# Design review: a nanobody against a Lactobacillaceae HicB family antitoxin

The nanobody covers a surface of helix, strands and loops on a type II toxin-antitoxin system HicB family antitoxin from Lactobacillaceae. This surface mixes nonpolar patches with side chains of both charges.

Target sequence: MSESKFTSYPAVFSQVGHPITVVFPDIPELTVSGENYAEAIVNATTSLKRYLEKNRNSNPSSKPSALKNVRDSFPKNLVQLVAVELNN

Starting nanobody: QVQLVESVGGLVQPGDSLRLSCAASGPNFSEYEFAWFRQVPGKEREFVSHIRRDGSTDYADSVEGRFTISRDSAKRTVYLQMNTLAPEDTAAYYCAAILRVKYDGERVAYVVSWGQGTLVTVSS

The two are predicted to dock like this:
Amino acid sequence: MSESKFTSYPAVFSQVGHPITVVFPDIPELTVSGENYAEAIVNATTSLKRYLEKNRNSNPSSKPSALKNVRDSFPKNLVQLVAVELNN
Amino acid sequence: QVQLVESVGGLVQPGDSLRLSCAASGPNFSEYEFAWFRQVPGKEREFVSHIRRDGSTDYADSVEGRFTISRDSAKRTVYLQMNTLAPEDTAAYYCAAILRVKYDGERVAYVVSWGQGTLVTVSS
């Protein structure tokens, strides 16, 4: 089984509200927020990393969707890849 | 804010080599780590290679031994040397700029900028 040093999931950033909310369509239980874009992306990266590490040896979560498909489904939101470094 | 522009890719034959470059504009080149990712249409964007600030490197298993990432601080450029190309390497290639920061008690590497991507096609 090959290990990727980085893996990525598309994330959808909210347009409204004072904290920016970040959701992962492929991991619906994972939602984070930040007071600005920089904080939101760091929180999203950290939370995704912890989620994937916790589930490393169980059945994997959904495979990441293609970025274009998520952008097509959320045309009014900022949609960007969140890439996380995984060791082992 | 760092901006990344990849070189023009190309159409090559199996077994050929190709070198991609990624020009990084903006301040603080030496503070970033860099990575290459690739994506086949309709699929997830997958990791290819990573270079840290100290020059240490990592590779996806599928490219290790064939691809080499490097960086040149004087030219503010990141390179991906791709040797022994196969049809399976056909993809859009993206460079990424990475900051590693301490946040909430943990050091986290996060992508702060993505390039626009460049197509590499290896004929079958």
């Amino acid at each position: 089984m090959s290990e990727s040093k980085f893996t990525s999931y598309p994330a959808v950033f909210s347009q409204v509200g004072h904290p920016i909310t970040v959701v992962f369509p492929d991991i619906p239980e994972l939602t984070v927020s930040g007071e600005n874009y920089a904080e939101a992306i760091v929180n999203a990266t950290t939370s995704l990393k912890r989620y994937l590490e916790k589930n490393r040896n169980s059945n994997p979560s959904s495979k990441p969707s293609a970025l274009k498909n998520v952008r097509d489904s959320f045309p009014k939101n900022l949609v960007q890849l969140v890439a996380v470094e995984l060791n082992n | 804010q760092v901006q990344l522009v990849e070189s023009v890719g190309g159409l090559v034959q199996p077994g050929d080599s190709l070198r991609l470059s990624c020009a990084a504009s903006g301040p603080n080149f030496s503070e970033y780590e860099f990575a290459w990712f690739r994506q086949v249409p309709g699929k997830e964007r997958e990791f290819v290679s990573h270079i840290r600030r100290d020059g240490s490197t990592d590779y996806a298993d599928s490219v290790e031994g064939r691809f080499t990432i490097s960086r040149d601080s004087a030219k503010r450029t990141v390179y991906l040397q791709m040797n022994t190309l196969a049809p399976e390497d056909t993809a859009a290639y993206y460079c990424a700029a990475i900051l590693r920061v301490k946040y909430d008690g943990e050091r986290v590497a996060y992508v702060v900028s993505w390039g626009q991507g460049t197509l590499v096609t290896v004929s079958s």

At the start, the binder's CDR3 loop lies along the target helix carrying Ile41, Val42, Thr45, Thr46 and Arg50. Binder framework residues meet strand residues Phe6, Leu81 and Ala83, while CDR2 sits near target Lys5 and Glu85.

All structures and effects here come from computational prediction of the interface, not from measurement.

## 1. Positions 102 and 108

The binder takes two CDR3 substitutions, lysine 102 to arginine and valine 108 to isoleucine, and the modelled interaction gets stronger. Position 102 has no lasting target contact with either residue, while Ile108 rests against target Thr45 and Thr46, as valine does. Its extra carbon may fit the helix more fully, but the effects cannot be separated. Both enter the working design.

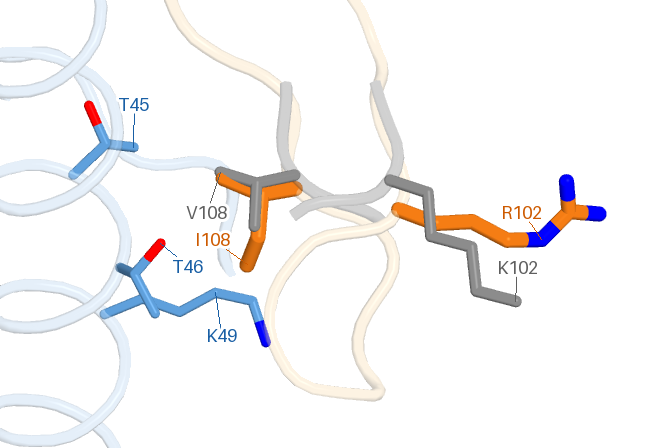
Valine 108 to isoleucine and lysine 102 to arginine, with old side chains gray, new ones orange, and target Thr45, Thr46 and Lys49 blue. Only one of the repeated predictions is pictured each time, with dashes for its possible hydrogen bonds; the text goes by what most predictions agree on, which may be fewer bonds.

## 2. Position 52

Changing arginine 52 to tyrosine in CDR2 is predicted to be damaging. A salt bridge to target Glu85 becomes a hydrogen bond, and the neutral hydroxyl is probably a poor replacement for a charge pair. Arg52 stays.

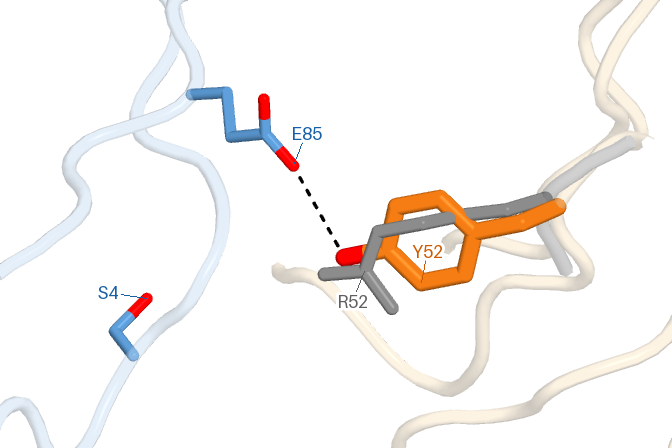
Arginine 52 to tyrosine, with target Ser4 and Glu85.

## 3. Position 103

With tyrosine 103 to lysine in CDR3, the design ranks about the same. Tyrosine touches target Val42 and Thr46 and hydrogen-bonds to Asn43. Lysine keeps only Val42, while binder Ile108 gains contact with target Lys49. The tyrosine's additional contacts appear dispensable, but the substitution is not adopted.

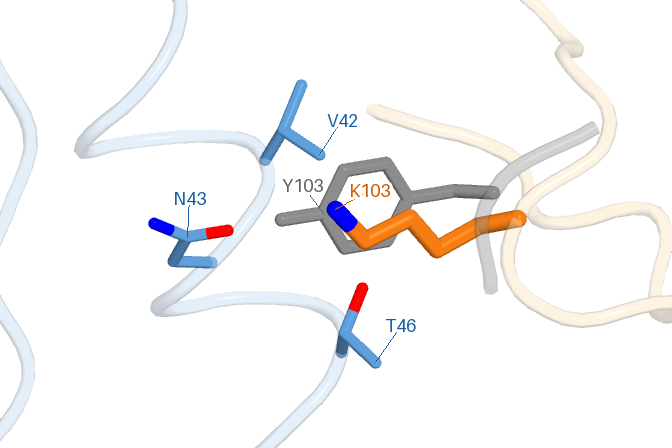
Tyrosine 103 to lysine, with target Val42, Asn43 and Thr46.

## 4. Position 100

This round changes arginine 100 to asparagine in CDR3, and the modelled interaction gets much weaker. The short, neutral amide loses the salt bridge to target Glu85 and finds no other partner. Binder Phe47 also leaves target Lys5, and binder Ile108 leaves target Thr45, suggesting that the bridge helps seat the wider interface. Arg100 is kept.

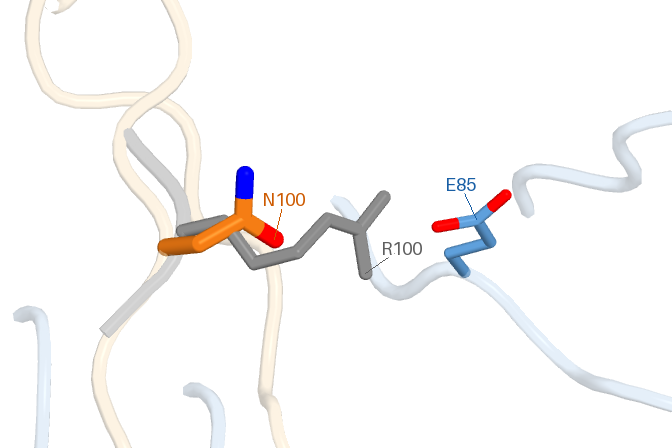
Arginine 100 to asparagine, with target Glu85.

## 5. Position 110

The CDR3 substitution tyrosine 110 to phenylalanine ranks lower and is dropped. Without its hydroxyl, the ring still covers target Val42 and Thr45 but trades Ile41 for Thr46. Binder Val111 gains target Ala83, while binder Ile108 loses target Thr45. The full tyrosine side chain may be needed to reach Ile41 and position the loop.

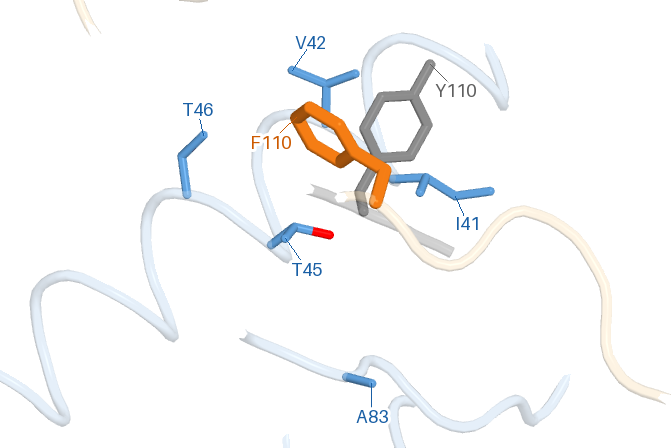
Tyrosine 110 to phenylalanine, with target Ile41, Val42, Thr45, Thr46 and Ala83.

## 6. Positions 58 and 112

Together, aspartate 58 to asparagine in CDR2 and valine 112 to serine in CDR3 are predicted to be advantageous. Aspartate touches target Glu3 and hydrogen-bonds to the backbone of Ser4, whereas asparagine lies against target Lys5. Position 112 makes no consistent contact either way. Removing a negative charge near Glu3 may help, though neither substitution is tested alone. Both are carried forward.

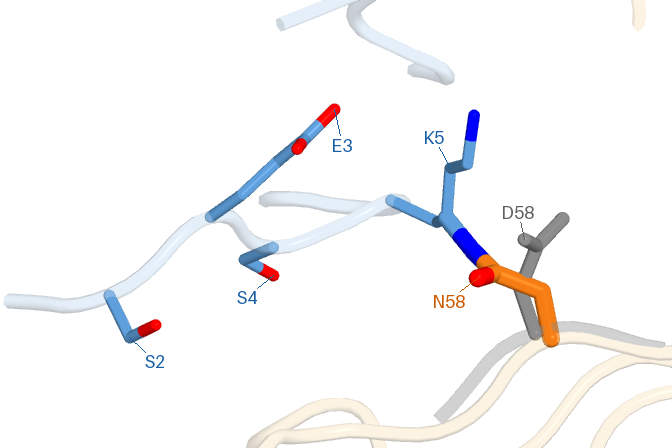
Aspartate 58 to asparagine, with target Ser2, Glu3, Ser4 and Lys5.

## 7. Position 112

Serine 112 to threonine leaves the ranking essentially unchanged. Neither CDR3 side chain holds a contact with the target, so the added methyl group presumably has little to act on. The working design keeps serine.

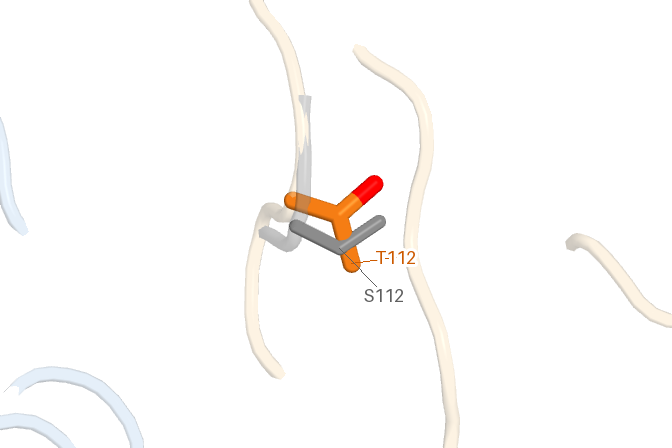
Serine 112 to threonine, with no target residue near enough to draw.

## 8. Positions 103 and 110

Combining tyrosine 103 to alanine with tyrosine 110 to histidine gives a design predicted to bind worse. Ala103 only grazes target Thr46 and Arg50, giving up Val42 and Asn43, and His110 keeps target Val42 and Thr45 but loses Ile41. Elsewhere in CDR3, Val101 reaches target Val42, Ile108 leaves target Thr45, and Glu106 nears the similarly charged target Glu53.

The Ile41 and Thr45 losses echo round 5, which points to position 110 without isolating it. Neither substitution is kept.

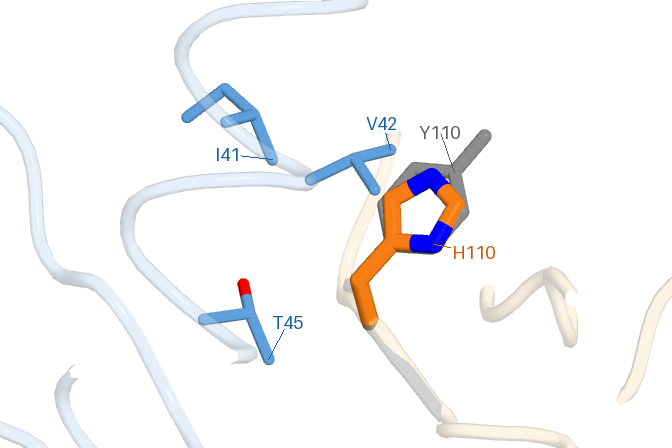
Tyrosine 110 to histidine, with target Ile41, Val42 and Thr45.

## 9. Positions 52 and 104

Arginine 52 to glycine in CDR2, paired with aspartate 104 to glutamine in CDR3, ranks far lower. Glycine removes a possible repulsion from target Lys5 but also the salt bridge to Glu85. Glutamine reduces the salt bridge with target Arg50 to a hydrogen bond. The lost charge pairs plausibly explain the drop, in unknown proportions, and the working design stands.

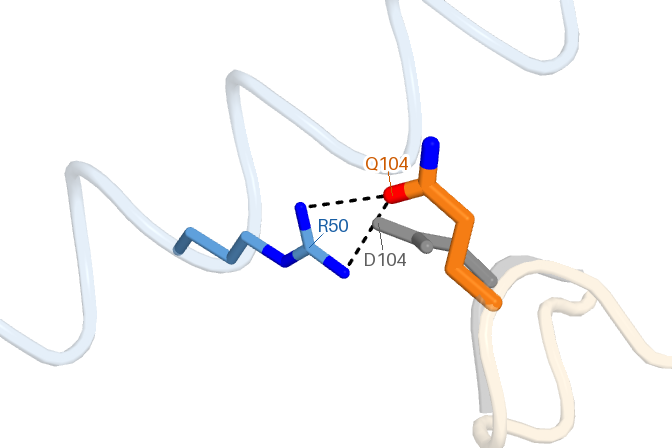
Aspartate 104 to glutamine, with target Arg50.

## 10. Position 28

In CDR1, asparagine 28 to threonine is predicted to be tolerated, with no clear gain. Neither residue engages the target steadily. A salt bridge appears between binder Asp61 and target Lys5 without lifting the rank, and Asn28 remains.

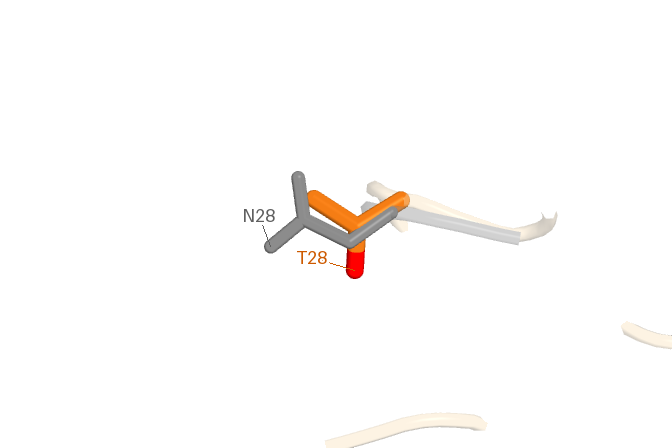
Asparagine 28 to threonine, with no target residue within drawing range.

## 11. Position 109

Changing alanine 109 to leucine in CDR3 makes the modelled interaction far weaker. Alanine lightly brushes target Thr45, Ala83 and Glu85. The leucine variant cannot be placed reliably on the target, so its contacts offer no explanation, although crowding is plausible. Alanine is retained.

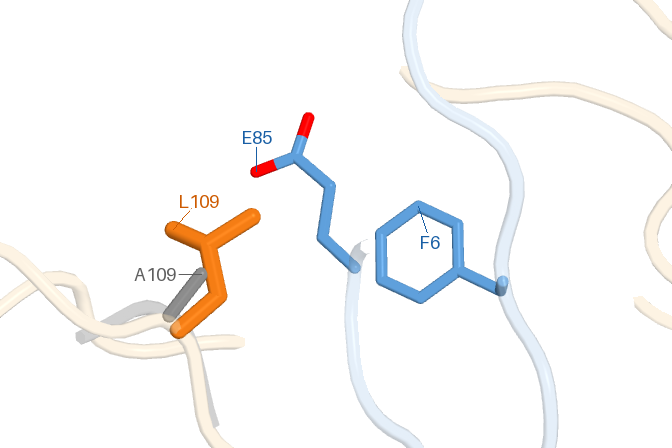
Alanine 109 to leucine, with target Phe6 and Glu85.

## 12. Position 58

With asparagine 58 to leucine in CDR2, the nanobody is predicted to bind worse. The side chain shifts from target Lys5 to Ser4, and binder Ala109 gains contact with target Glu85. A nonpolar group probably suits this polar target loop less well than an amide, and the substitution is dropped.

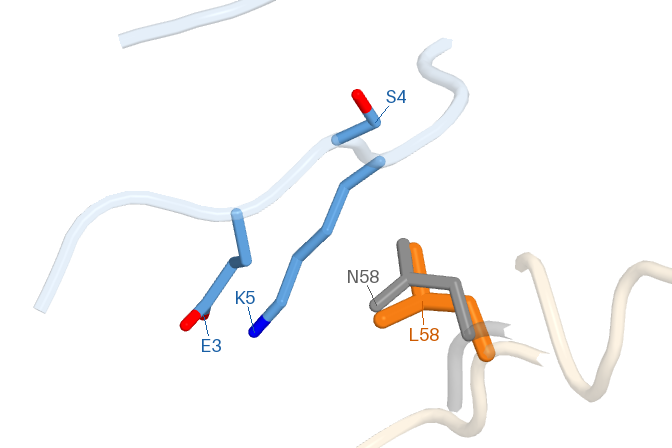
Asparagine 58 to leucine, with target Glu3, Ser4 and Lys5.

## 13. Positions 58 and 104

Asparagine 58 to glutamate and aspartate 104 to valine are together predicted to be severely damaging. In CDR2, Glu58 adds a salt bridge to target Lys5 but sits near the target's negative Glu85. In CDR3, Val104 loses the bridge to target Arg50, Glu106 approaches target Glu53, and Ala109 meets target Glu85. Framework Phe37 leaves target Ala83, and Arg45 loses its backbone hydrogen bond to target Ser8.

As in round 9, a large drop accompanies the removal of Asp104, again alongside another substitution. Both are discarded.

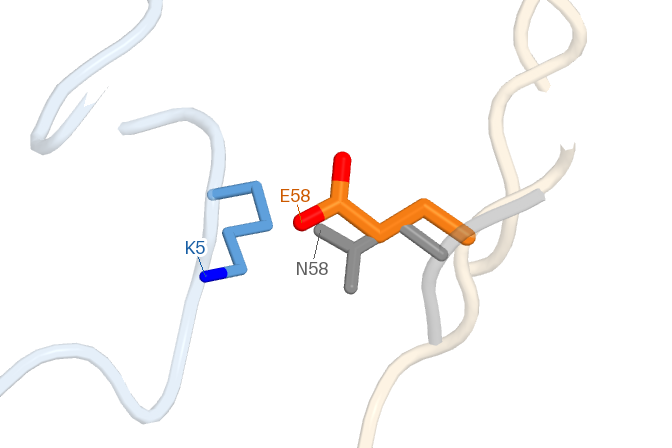
Asparagine 58 to glutamate, with target Lys5.

## 14. Position 103

Tyrosine 103 to valine ranks higher and joins the working design. Valine gives up the hydrogen bond to target Asn43 and only skims Val42, Thr46 and Arg50. Binder Val101 now settles against target Val42, although binder Glu106 nears the like charge of target Glu53.

A compact, branched residue may let CDR3 sit better, but the contacts do not fully explain the gain. Alanine accompanies similar shifts in round 8, where His110 may mask any benefit.

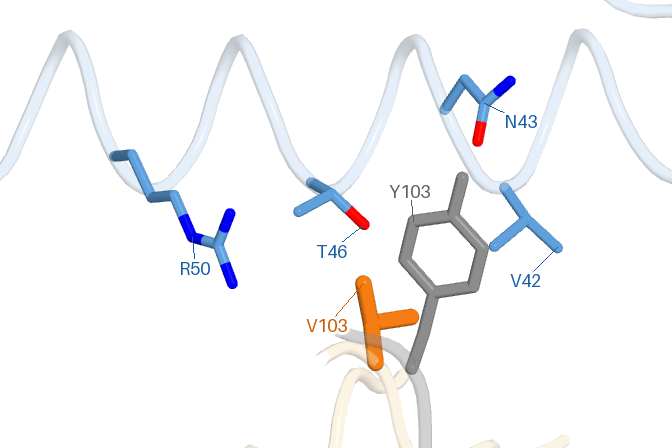
Tyrosine 103 to valine, with target Val42, Asn43, Thr46 and Arg50.

## 15. Position 109

Alanine 109 to leucine, now with Val103 present, ranks far lower. Alanine here rests on target Phe6, while leucine makes only glancing contact with target Thr45, Ala83 and Glu85. Binder Phe37, Arg45 and Arg52 lose their links to target Ala83, Ser8 and Glu85, respectively. The extra bulk seems to pry the binder from the strands, so alanine stays.

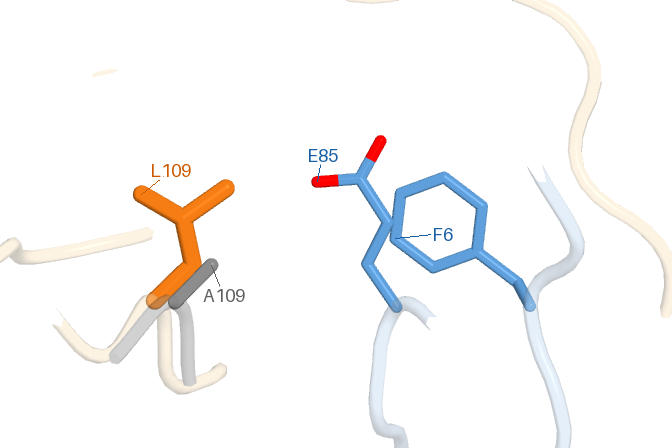
Alanine 109 to leucine, shown beside target Phe6 and Glu85.

## 16. Position 111

After valine 111 to isoleucine in CDR3, the modelled interaction is about as strong as before. Valine just reaches target Ile41 and Ala83. Isoleucine sits more firmly on Ala83, but binder Trp114 loses that same contact, so the changes may cancel. Valine is kept.

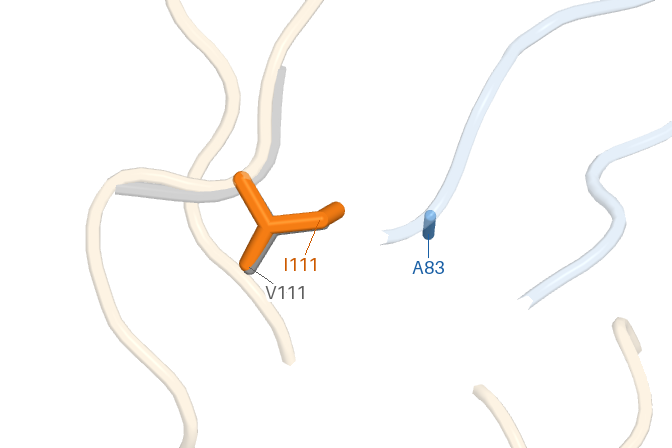
Valine 111 to isoleucine, with target Ala83.

## 17. Positions 52 and 58

The CDR2 pair arginine 52 to glutamate and asparagine 58 to threonine ranks about level with the working design. Position 52 switches its salt bridge from target Glu85 to Lys5, and Thr58 touches Lys5 more fully than asparagine does. Binder Glu106 gains a bridge to target Lys49, while binder Ala109 leaves target Phe6. The new charge pairs may offset the losses. Neither substitution is carried forward.

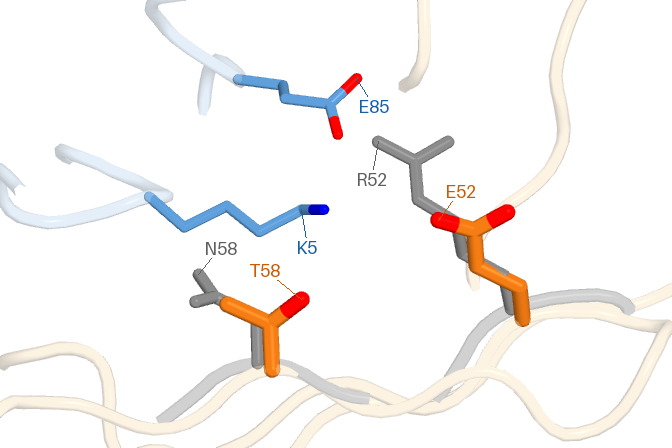
Asparagine 58 to threonine and arginine 52 to glutamate, with target Lys5 and Glu85.

## The final design and the target's preferences

The best design comes from round 14 and ranks far higher than the start, with a confidently predicted interface. It carries aspartate 58 to asparagine, lysine 102 to arginine, tyrosine 103 to valine, valine 108 to isoleucine and valine 112 to serine.

Final nanobody: QVQLVESVGGLVQPGDSLRLSCAASGPNFSEYEFAWFRQVPGKEREFVSHIRRDGSTNYADSVEGRFTISRDSAKRTVYLQMNTLAPEDTAAYYCAAILRVRVDGERIAYVSSWGQGTLVTVSS

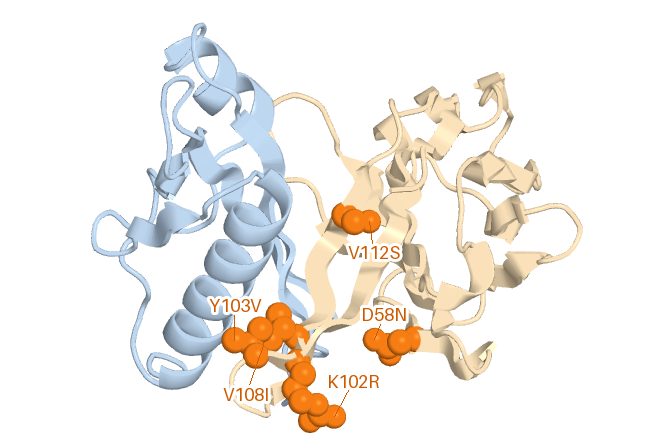
The final complex, with the target pale blue, the binder pale orange, and side chains that differ from the start as orange spheres.

The predictions favor charge pairs around a nonpolar core. Binder Phe37, Phe47, His50 and Ile98 surround target Phe6, and binder Trp114 covers target Gln80, Leu81 and Ala83, though none of these positions is varied. Among the charges, binder Arg100 opposite target Glu85 has the clearest support. Binder Asp104 opposite target Arg50 also looks important, on the evidence of paired substitutions. Position 52 appears to prefer a salt bridge, through arginine to target Glu85 or, alongside Thr58, through glutamate to target Lys5.

Along the target helix, the predictions favor a binder with tyrosine at 110, valine at 103 and, less certainly, isoleucine at 108. Beside target Lys5, a neutral polar residue seems to suit binder position 58. They argue against leucine there, against removing the charges at 100 or 104, and against bulk at 109, where alanine ranks far above leucine in both settings tested.